# Fitting a nanobody to the strands and loops of a DUF306 domain

The site on this DUF306 domain-containing protein posed a problem of mixed chemistry. Across its strands, loops and a little helix, hydrophobic side chains lay among polar groups and charges of both signs. A binder had to cover the greasy parts without burying polar atoms that had no partner.

Target sequence: MKTIIFVMLFSVSALTACNMRKHDQSAQKLTGQWELNYITGPRIAFNGLYPNAKPIINFKENPEEINGNTSCNGFSCKLTIDGNKMTIAEPGPMTMRYCEGGGEKVFLDMLKKVNAYEVKENTLTMLQGDLPLMRFTKK

Starting nanobody (VHH): QVQLQESGGGLVQAGGSLRLSCAASGSIGDIYEYGWYRQAPGKQREFVAISWDDYDYYAGSVKGRFTISRDNAKNTVYLQMNSLEPEDTAVYYCNVEDDDGDYWGQGTQVTVSA

Structure prediction before any mutation:
């Protein structure tokens, strides 16, 4: 829709069409289920944070929300995507089952820092500026 | 037990180059997840370069000047630092991670004189 409008301004601009295509391509690559396999921050090895289950994020087509599991509890967050920019809101109210090891808090705290992403093949990287915060593998 | 030892730091004039090495010893497998961080006096530690399965990420201030690499035959990771600037002066730390641990070196001083 917007791409057609930008293309209709093409007697004037090809840049709009390229931008819209890049945006669509990037967001479409997010669709699916992603399992965390790296998280920066605490000086505890990944397997120490997530000894049993690993955090999982699900993206729907044209996502305005993500859902998944923190390794312990299910969660949902509002999602905003603009090109390679990504913002994940605080989760809504959720049941707080006690979870040993602190992996859930580390994961949720890290989601709040995310402001960008990239997808290369089956790897999703969530970033804060240039700093990679989390890496996921597509399931 | 895995231990990391950095080397290759020192004093260099602006515009010069250094190569930092970080040798891993002990029970460690091949290195695929590693990075370099730095801390200048009175500042927080900041990331310099990170490699995850040969996807390399650099801080904006060092892109194009620094290159991260590894040699698994020697269990060693490197940071090639070119076109050094006085603002690169810091203690540099290597980090290596595997499935069982997150390991850090003790640091090596890099001083860049104007």
């Amino acid at each position: 829709m917007k791409t057609i409008i930008f293309v209709m301004l093409f007697s004037v601009s090809a840049l709009t069409a390229c931008n819209m295509r890049k945006h669509d391509q990037s967001a479409q690559k997010l669709t699916g289920q992603w399992e965390l396999n790296y998280i920066t921050g605490p000086r505890i090895a990944f397997n120490g944070l997530y000894p049993n289950a690993k955090p999982i994020i699900n993206f729907k087509e044209n996502p305005e929300e993500i859902n998944g599991n923190t390794s312990c509890n299910g969660f949902s967050c509002k999602l905003t995507i603009d090109g390679n920019k990504m913002t994940i809101a605080e989760p809504g109210p959720m049941t707080m089952r006690y979870c040993e090891g602190g992996g859930e808090k580390v994961f949720l705290d890290m989601l709040k820092k995310v402001n960008a992403y990239e997808v290369k093949e089956n790897t999703l990287t969530m970033l804060q500026g240039d700093l990679p915060l989390m890496r996921f593998t597509k399931k | 037990q895995v231990q990391l030892q950095e080397s290759g730091g020192g004093l260099v004039q602006a515009g010069g180059s250094l190569r930092l090495s970080c040798a891993a010893s002990g029970s460690i497998g091949d290195i695929y997840e590693y990075g370099w961080y730095r801390q200048a006096p009175g500042k927080q530690r900041e990331f310099v370069a990170i490699s995850w399965d040969d996807y390399d990420y650099y801080a904006g201030s060092v892109k194009g000047r620094f290159t991260i690499s590894r040699d698994n035959a020697k269990n060693t990771v490197y940071l090639q630092m070119n076109s050094l600037e006085p603002e690169d002066t810091a203690v540099y730390y290597c980090n290596v991670e595997d499935d069982d641990g997150d390991y850090w070196g003790q640091g090596t001083q890099v001083t860049v004189s104007a």

Residues are numbered sequentially along each chain, with no antibody numbering scheme. All structures and effects described here are a structural model's predictions, plausible but never checked by experiment. The starting nanobody had no reliable modelled position on the target, and it served as the first working design, against which mutations were compared.

## The CDR2 and CDR3 loops

The first round evaluated W52R in the binder's CDR2, and the result was a looser predicted binder than the working design. A broad aromatic ring gave way to a flexible cation, but neither version docked convincingly, so no contact could explain the decline.

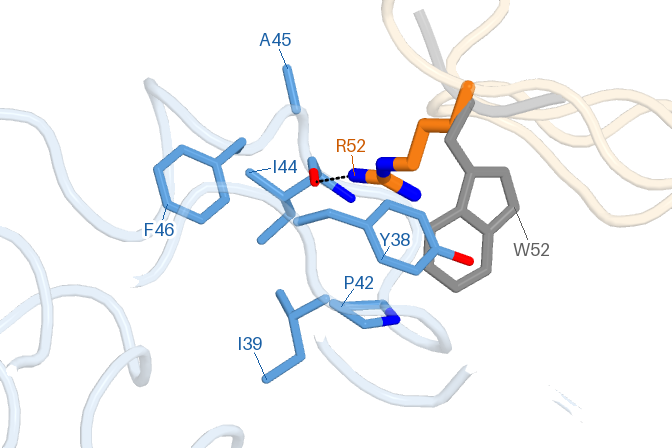
W52R near target Y38, I39 and F46, with the old binder overlaid on the new pose; in the close-ups, old side chains are gray, new ones orange and target residues blue. Here and below, any dashes link polar atoms that lie close in one sampled model; the discussion ignores those that don't recur across predictions.

With Y57V, also in CDR2, predicted affinity fell. Valine removed both the ring and the hydroxyl, and the binder still found no settled position.

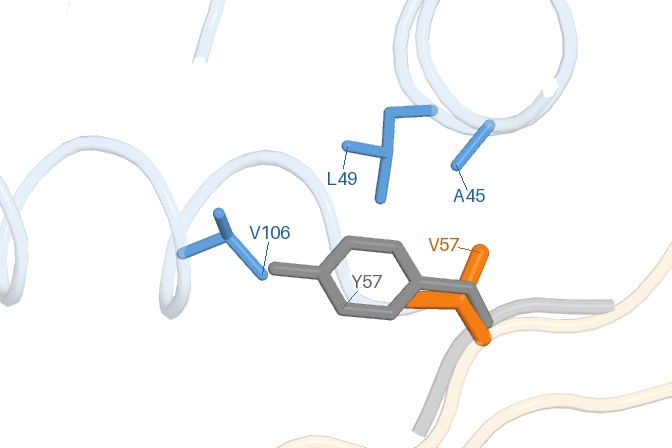
Y57V near target A45, L49 and V106, with the old binder overlaid on the new pose.

According to the model, E97Q in CDR3 decreased binding. It removed a charge while preserving the side chain's shape, and again there was no dependable interface to interpret.

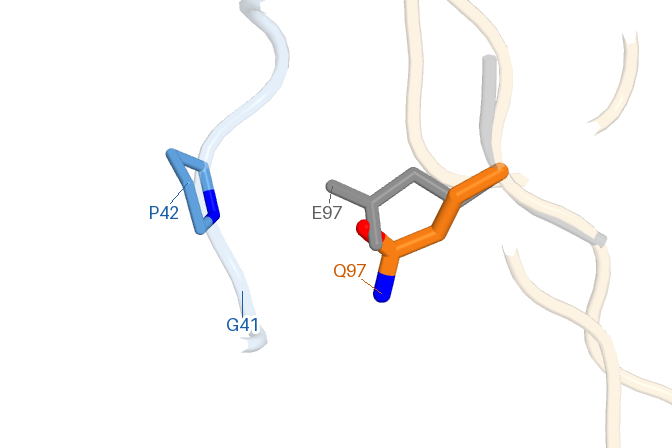
E97Q near target G41 and P42, with the old binder overlaid on the new pose.

When it came to D99Y, further along CDR3, predicted binding got worse. Trading a small acid for a large aromatic left the docking unresolved.

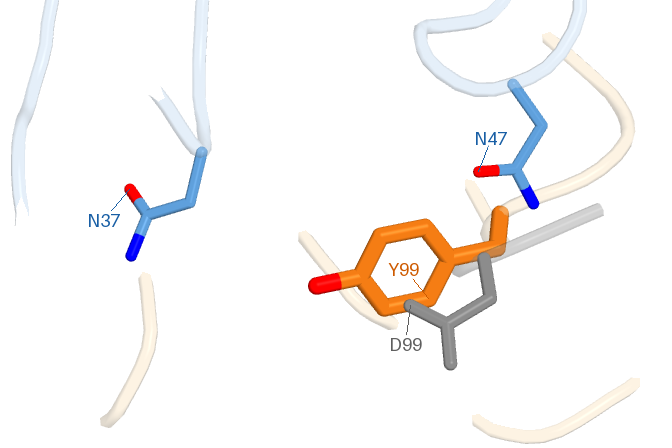
D99Y with target N37 and N47.

The next variant combined Y55T in CDR2 with D100P and D102E in CDR3, and the computed verdict was destabilizing for binding. With no trustworthy pose and three simultaneous changes, no one mutation could be blamed. The starting sequence remained the working design.

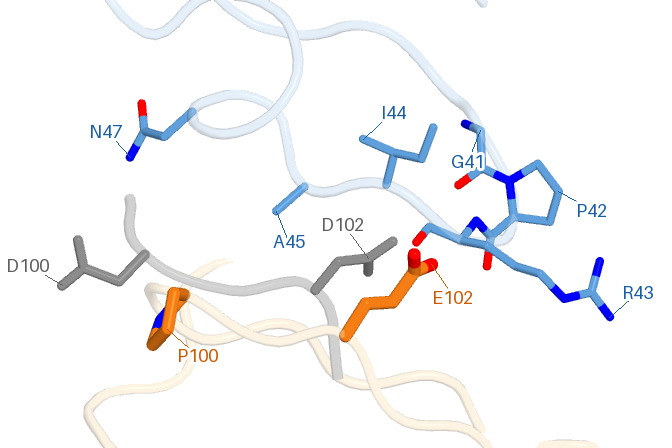
D100P and D102E beside the target stretch from G41 to A45, and N47.

For W52F in CDR2, together with D99G and D102K in CDR3, predicted binding moved upward. A defined complex appeared. Binder F52 lay against Y38 and R135 on the target's strands, the backbone of G99 hydrogen-bonded to target N47, and K102 donated a hydrogen bond to the backbone of target P42.

Each contact made chemical sense. A phenyl ring suits both tyrosine and the flat face of arginine, glycine lets a main chain approach closely, and lysine can donate to a carbonyl where aspartate cannot. The credit could not be divided, however, and all three mutations entered the working design.

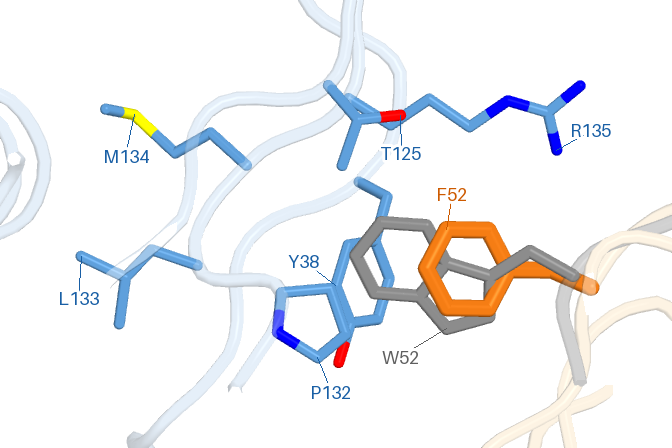
W52F among target Y38, T125, P132 and R135.

## Tyrosines of CDR2 and CDR1

Y57V was evaluated again in this new background, and gave a far looser predicted binder. Binder Y57 had hydrogen-bonded to target E118 and T125 while resting on T125, L127 and P132. With valine, the whole pose became uncertain. Tyrosine probably suited this spot because it served both chemistries, with a ring for the hydrophobic patch and a hydroxyl for its polar edge. It was retained.

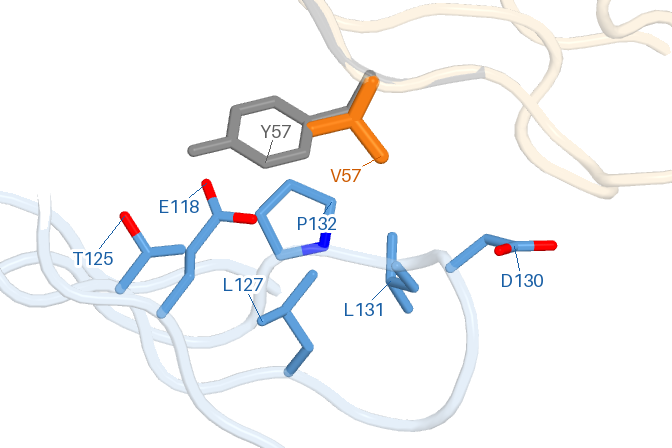
Y57V overlaid on the earlier design's pose, with target E118, T125, L127 and P132.

Through Y34M in CDR1, predicted affinity rose. Neither residue made a lasting contact with the target, so the effect was presumably indirect. Binder G99 now formed main-chain hydrogen bonds with the backbones of target F46 and N47. Meanwhile, binder Y55 came away from target R135, and binder E97 lost its packing on A45 and its bond to the F46 backbone. The flexible methionine may have let CDR3 settle differently. M34 was carried forward.

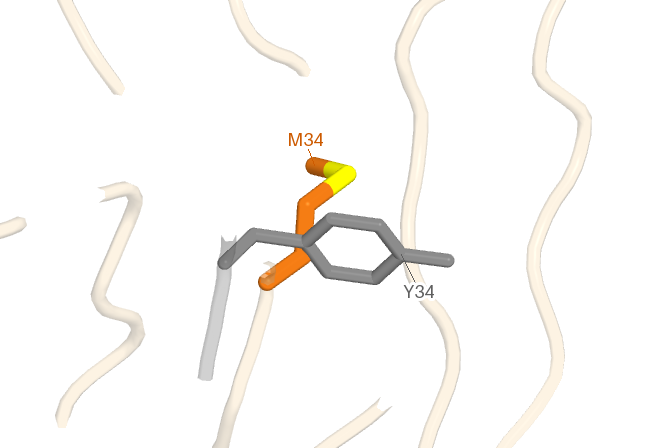
Y34M, with no target residue close enough to be drawn.

## The CDR3 tip and the neighbors of binder Y57

The model indicated that D100Y in CDR3 decreased binding. The aspartate had hydrogen-bonded to target N47, whereas tyrosine only grazed A45 and N47. The binder also lost the G99 bond to the F46 backbone, the packing of K102 on A45, and that of its framework F47 on target P132. In this background, the larger ring seemed to unsettle the loop for little return, and D100 stayed.

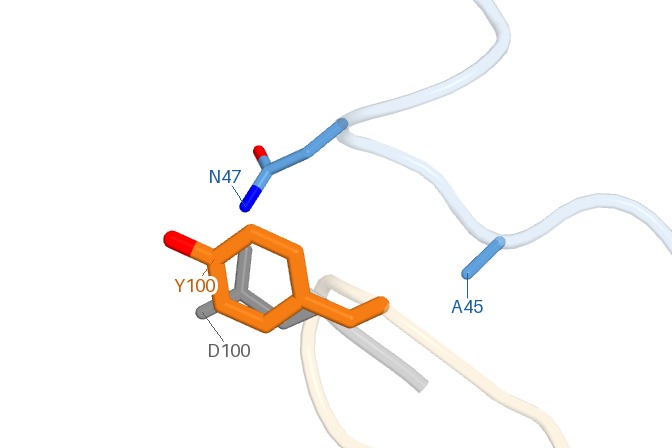
D100Y with target A45 and N47.

As for Y58E in CDR2, predicted binding got much worse. Binder Y58 had only brushed target D130, yet the mutant had no credible pose. A new carboxylate might have been repelled by D130, or the ring might have supported the binder's own loop. So faint a contact could not settle the matter.

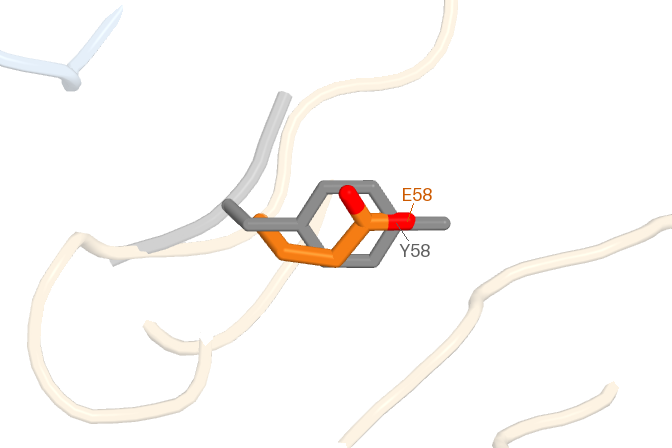
Y58E overlaid on the earlier design's pose, with no target residue close enough to be drawn.

The following variant carried G101F in CDR3, and it was computed to be strongly destabilizing for binding. The glycine had made only glancing contact with target A45, and with phenylalanine the docking was no longer reliable. There may have been no room for a ring, or the loop may have needed backbone angles that favor glycine.

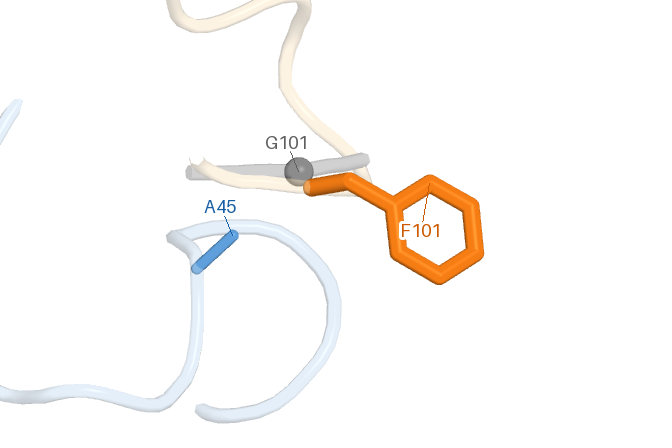
G101F beside target A45.

With A59G in CDR2, predicted binding went sharply downward. The alanine had scarcely met target D130, but removing its methyl group cost the binder its defined pose. The contacts did not account for so large an effect, although added backbone freedom near binder Y57 was one possibility. Y58, G101 and A59 were all kept.

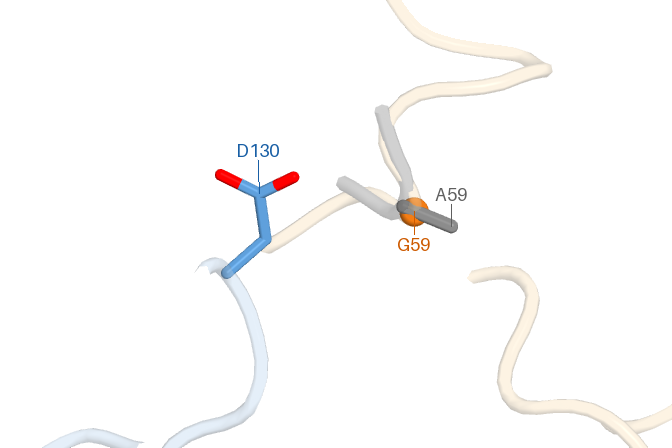
A59G beside target D130.

Y55G was evaluated next, in the same loop, and produced a far tighter predicted binder. The tyrosine had leaned on target K120, and glycine made no persistent contact at all. The gains came from its neighbors: binder D54 acquired a hydrogen bond to target T123 and a salt bridge with R135, and binder Y57 added a hydrogen bond to R135.

Removing the ring, or giving the turn glycine's flexibility, probably let CDR2 seat against the strands. Threonine had been tried here only alongside other changes in an undocked binder, so it could not distinguish these explanations. G55 joined the working design.

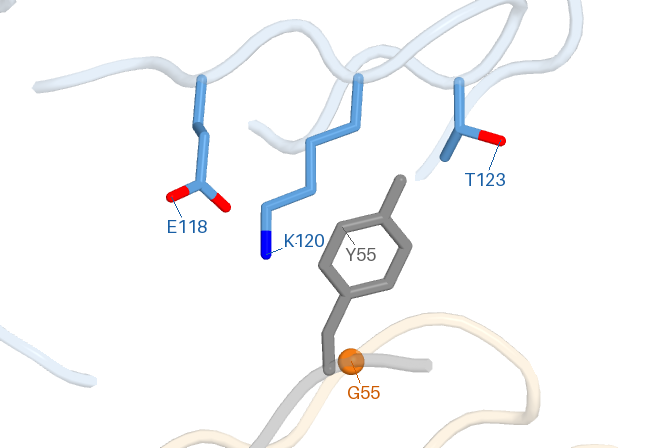
Y55G with target E118, K120 and T123.

## CDR1 and the edges of the interface

Under Y32D in CDR1, predicted affinity held roughly steady. Binder Y32 had hydrogen-bonded to target N37 and R135 and packed against both, as well as Y38. Aspartate kept none of these contacts and formed no stable salt bridge with the arginine. The contacts did not explain this tolerance, though the rest of the interface may have been enough to hold the pose. With no clear gain, Y32 stayed.

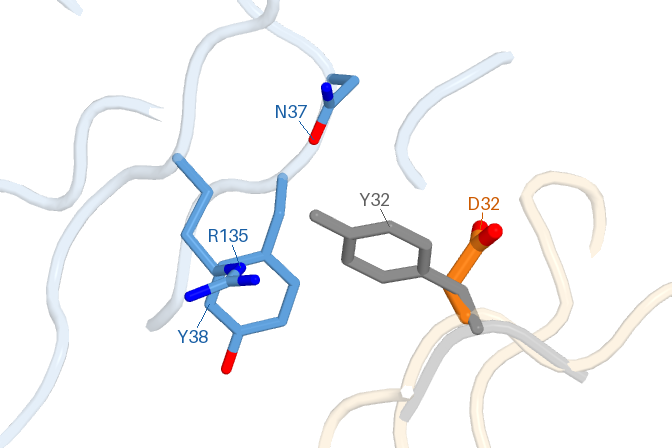
Y32D with target N37, Y38 and R135.

According to the model, G29S in CDR1 left binding essentially unaffected. Neither residue engaged the target consistently, so the added hydroxyl had no evident partner there. The mutation was not adopted.

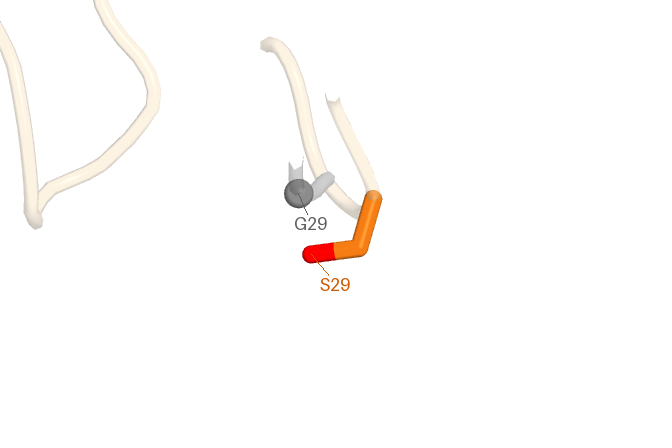
G29S, with no target residue close enough to be drawn.

When D30S and E33V in CDR1 were combined with D100Y in CDR3, predicted binding stayed about where it was. Binder position 30 remained out of steady contact, and V33 packed on target Y38 as E33 had, suggesting that this contact needed no charge. Y100 exchanged the hydrogen bond to target N47 for packing against it, and the G99 bond to the F46 backbone was lost again.

D100Y alone had lowered predicted binding earlier. Either its companions or the intervening Y55G might have cushioned it here. None of the three was kept.

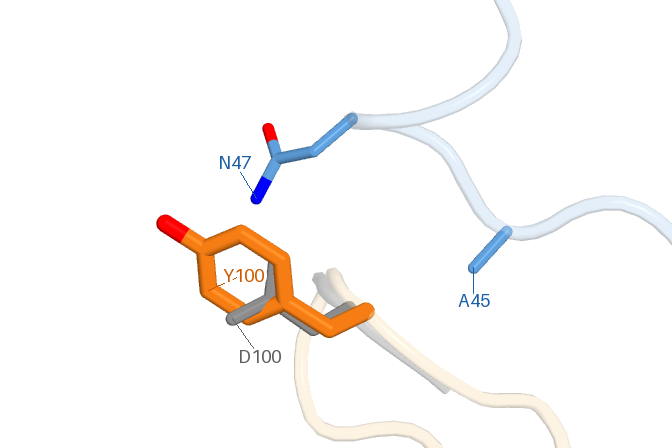
D100Y with target A45 and N47.

Another variant carried D56T in CDR2, and the computed verdict was about neutral for binding. Although it sat just before binder Y57, neither side chain held a contact with the target, which fitted the apparent indifference to charge. The working design was unchanged.

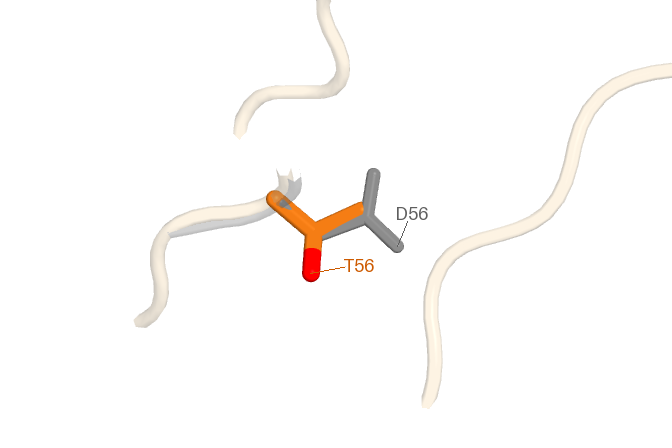
D56T, with no target residue close enough to be drawn.

## What the target's surface wants

The best design overall carried Y34M, W52F, Y55G, D99G and D102K. It had a confidently modelled interface and was predicted to bind far better than the start.

Final sequence: QVQLQESGGGLVQAGGSLRLSCAASGSIGDIYEMGWYRQAPGKQREFVAISFDDGDYYAGSVKGRFTISRDNAKNTVYLQMNSLEPEDTAVYYCNVEDGDGKYWGQGTQVTVSA

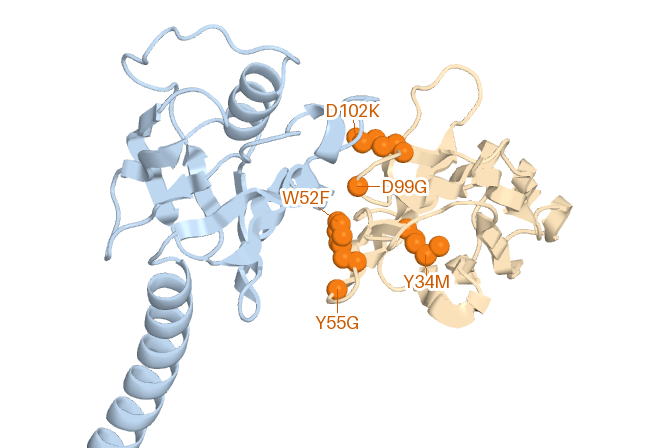
The whole final complex, with the target pale blue, the binder pale orange and the side chains that differ from the start as orange spheres.

On the target's strands, the predictions favored aromatic side chains flanked by polar partners. Binder Y57 had the clearest support, covering L127 and P132 and hydrogen-bonding to E118, T125 and R135. Binder F47, I50 and F52 also enclosed target P132, with F52 extending to Y38 and R135. An acid at binder position 54 paired with R135, helped by glycine at 55. In the framework, K63 and the backbone of G60 engaged target D130, though neither was varied.

Along the target stretch from P42 to N47, the model favored a compact CDR3 that bonded to exposed backbone. That meant glycines at binder positions 99 and 101, preferably aspartate at 100 for target N47, and lysine at 102 reaching P42 and lying across R43, I44 and A45. G99 and K102, like F52, were supported only as a group. Behind the contact surface, methionine was preferred to tyrosine at binder position 34.

Binder positions 29, 30, 32, 33 and 56 tolerated the substitutions tried. The predictions argued against shrinking Y57 to valine, and against tyrosine at 55, glutamate at 58, glycine at 59 or phenylalanine at 101. Several of these positions hardly touched the target, so the favored binder needed well-shaped loops as much as well-matched side chains.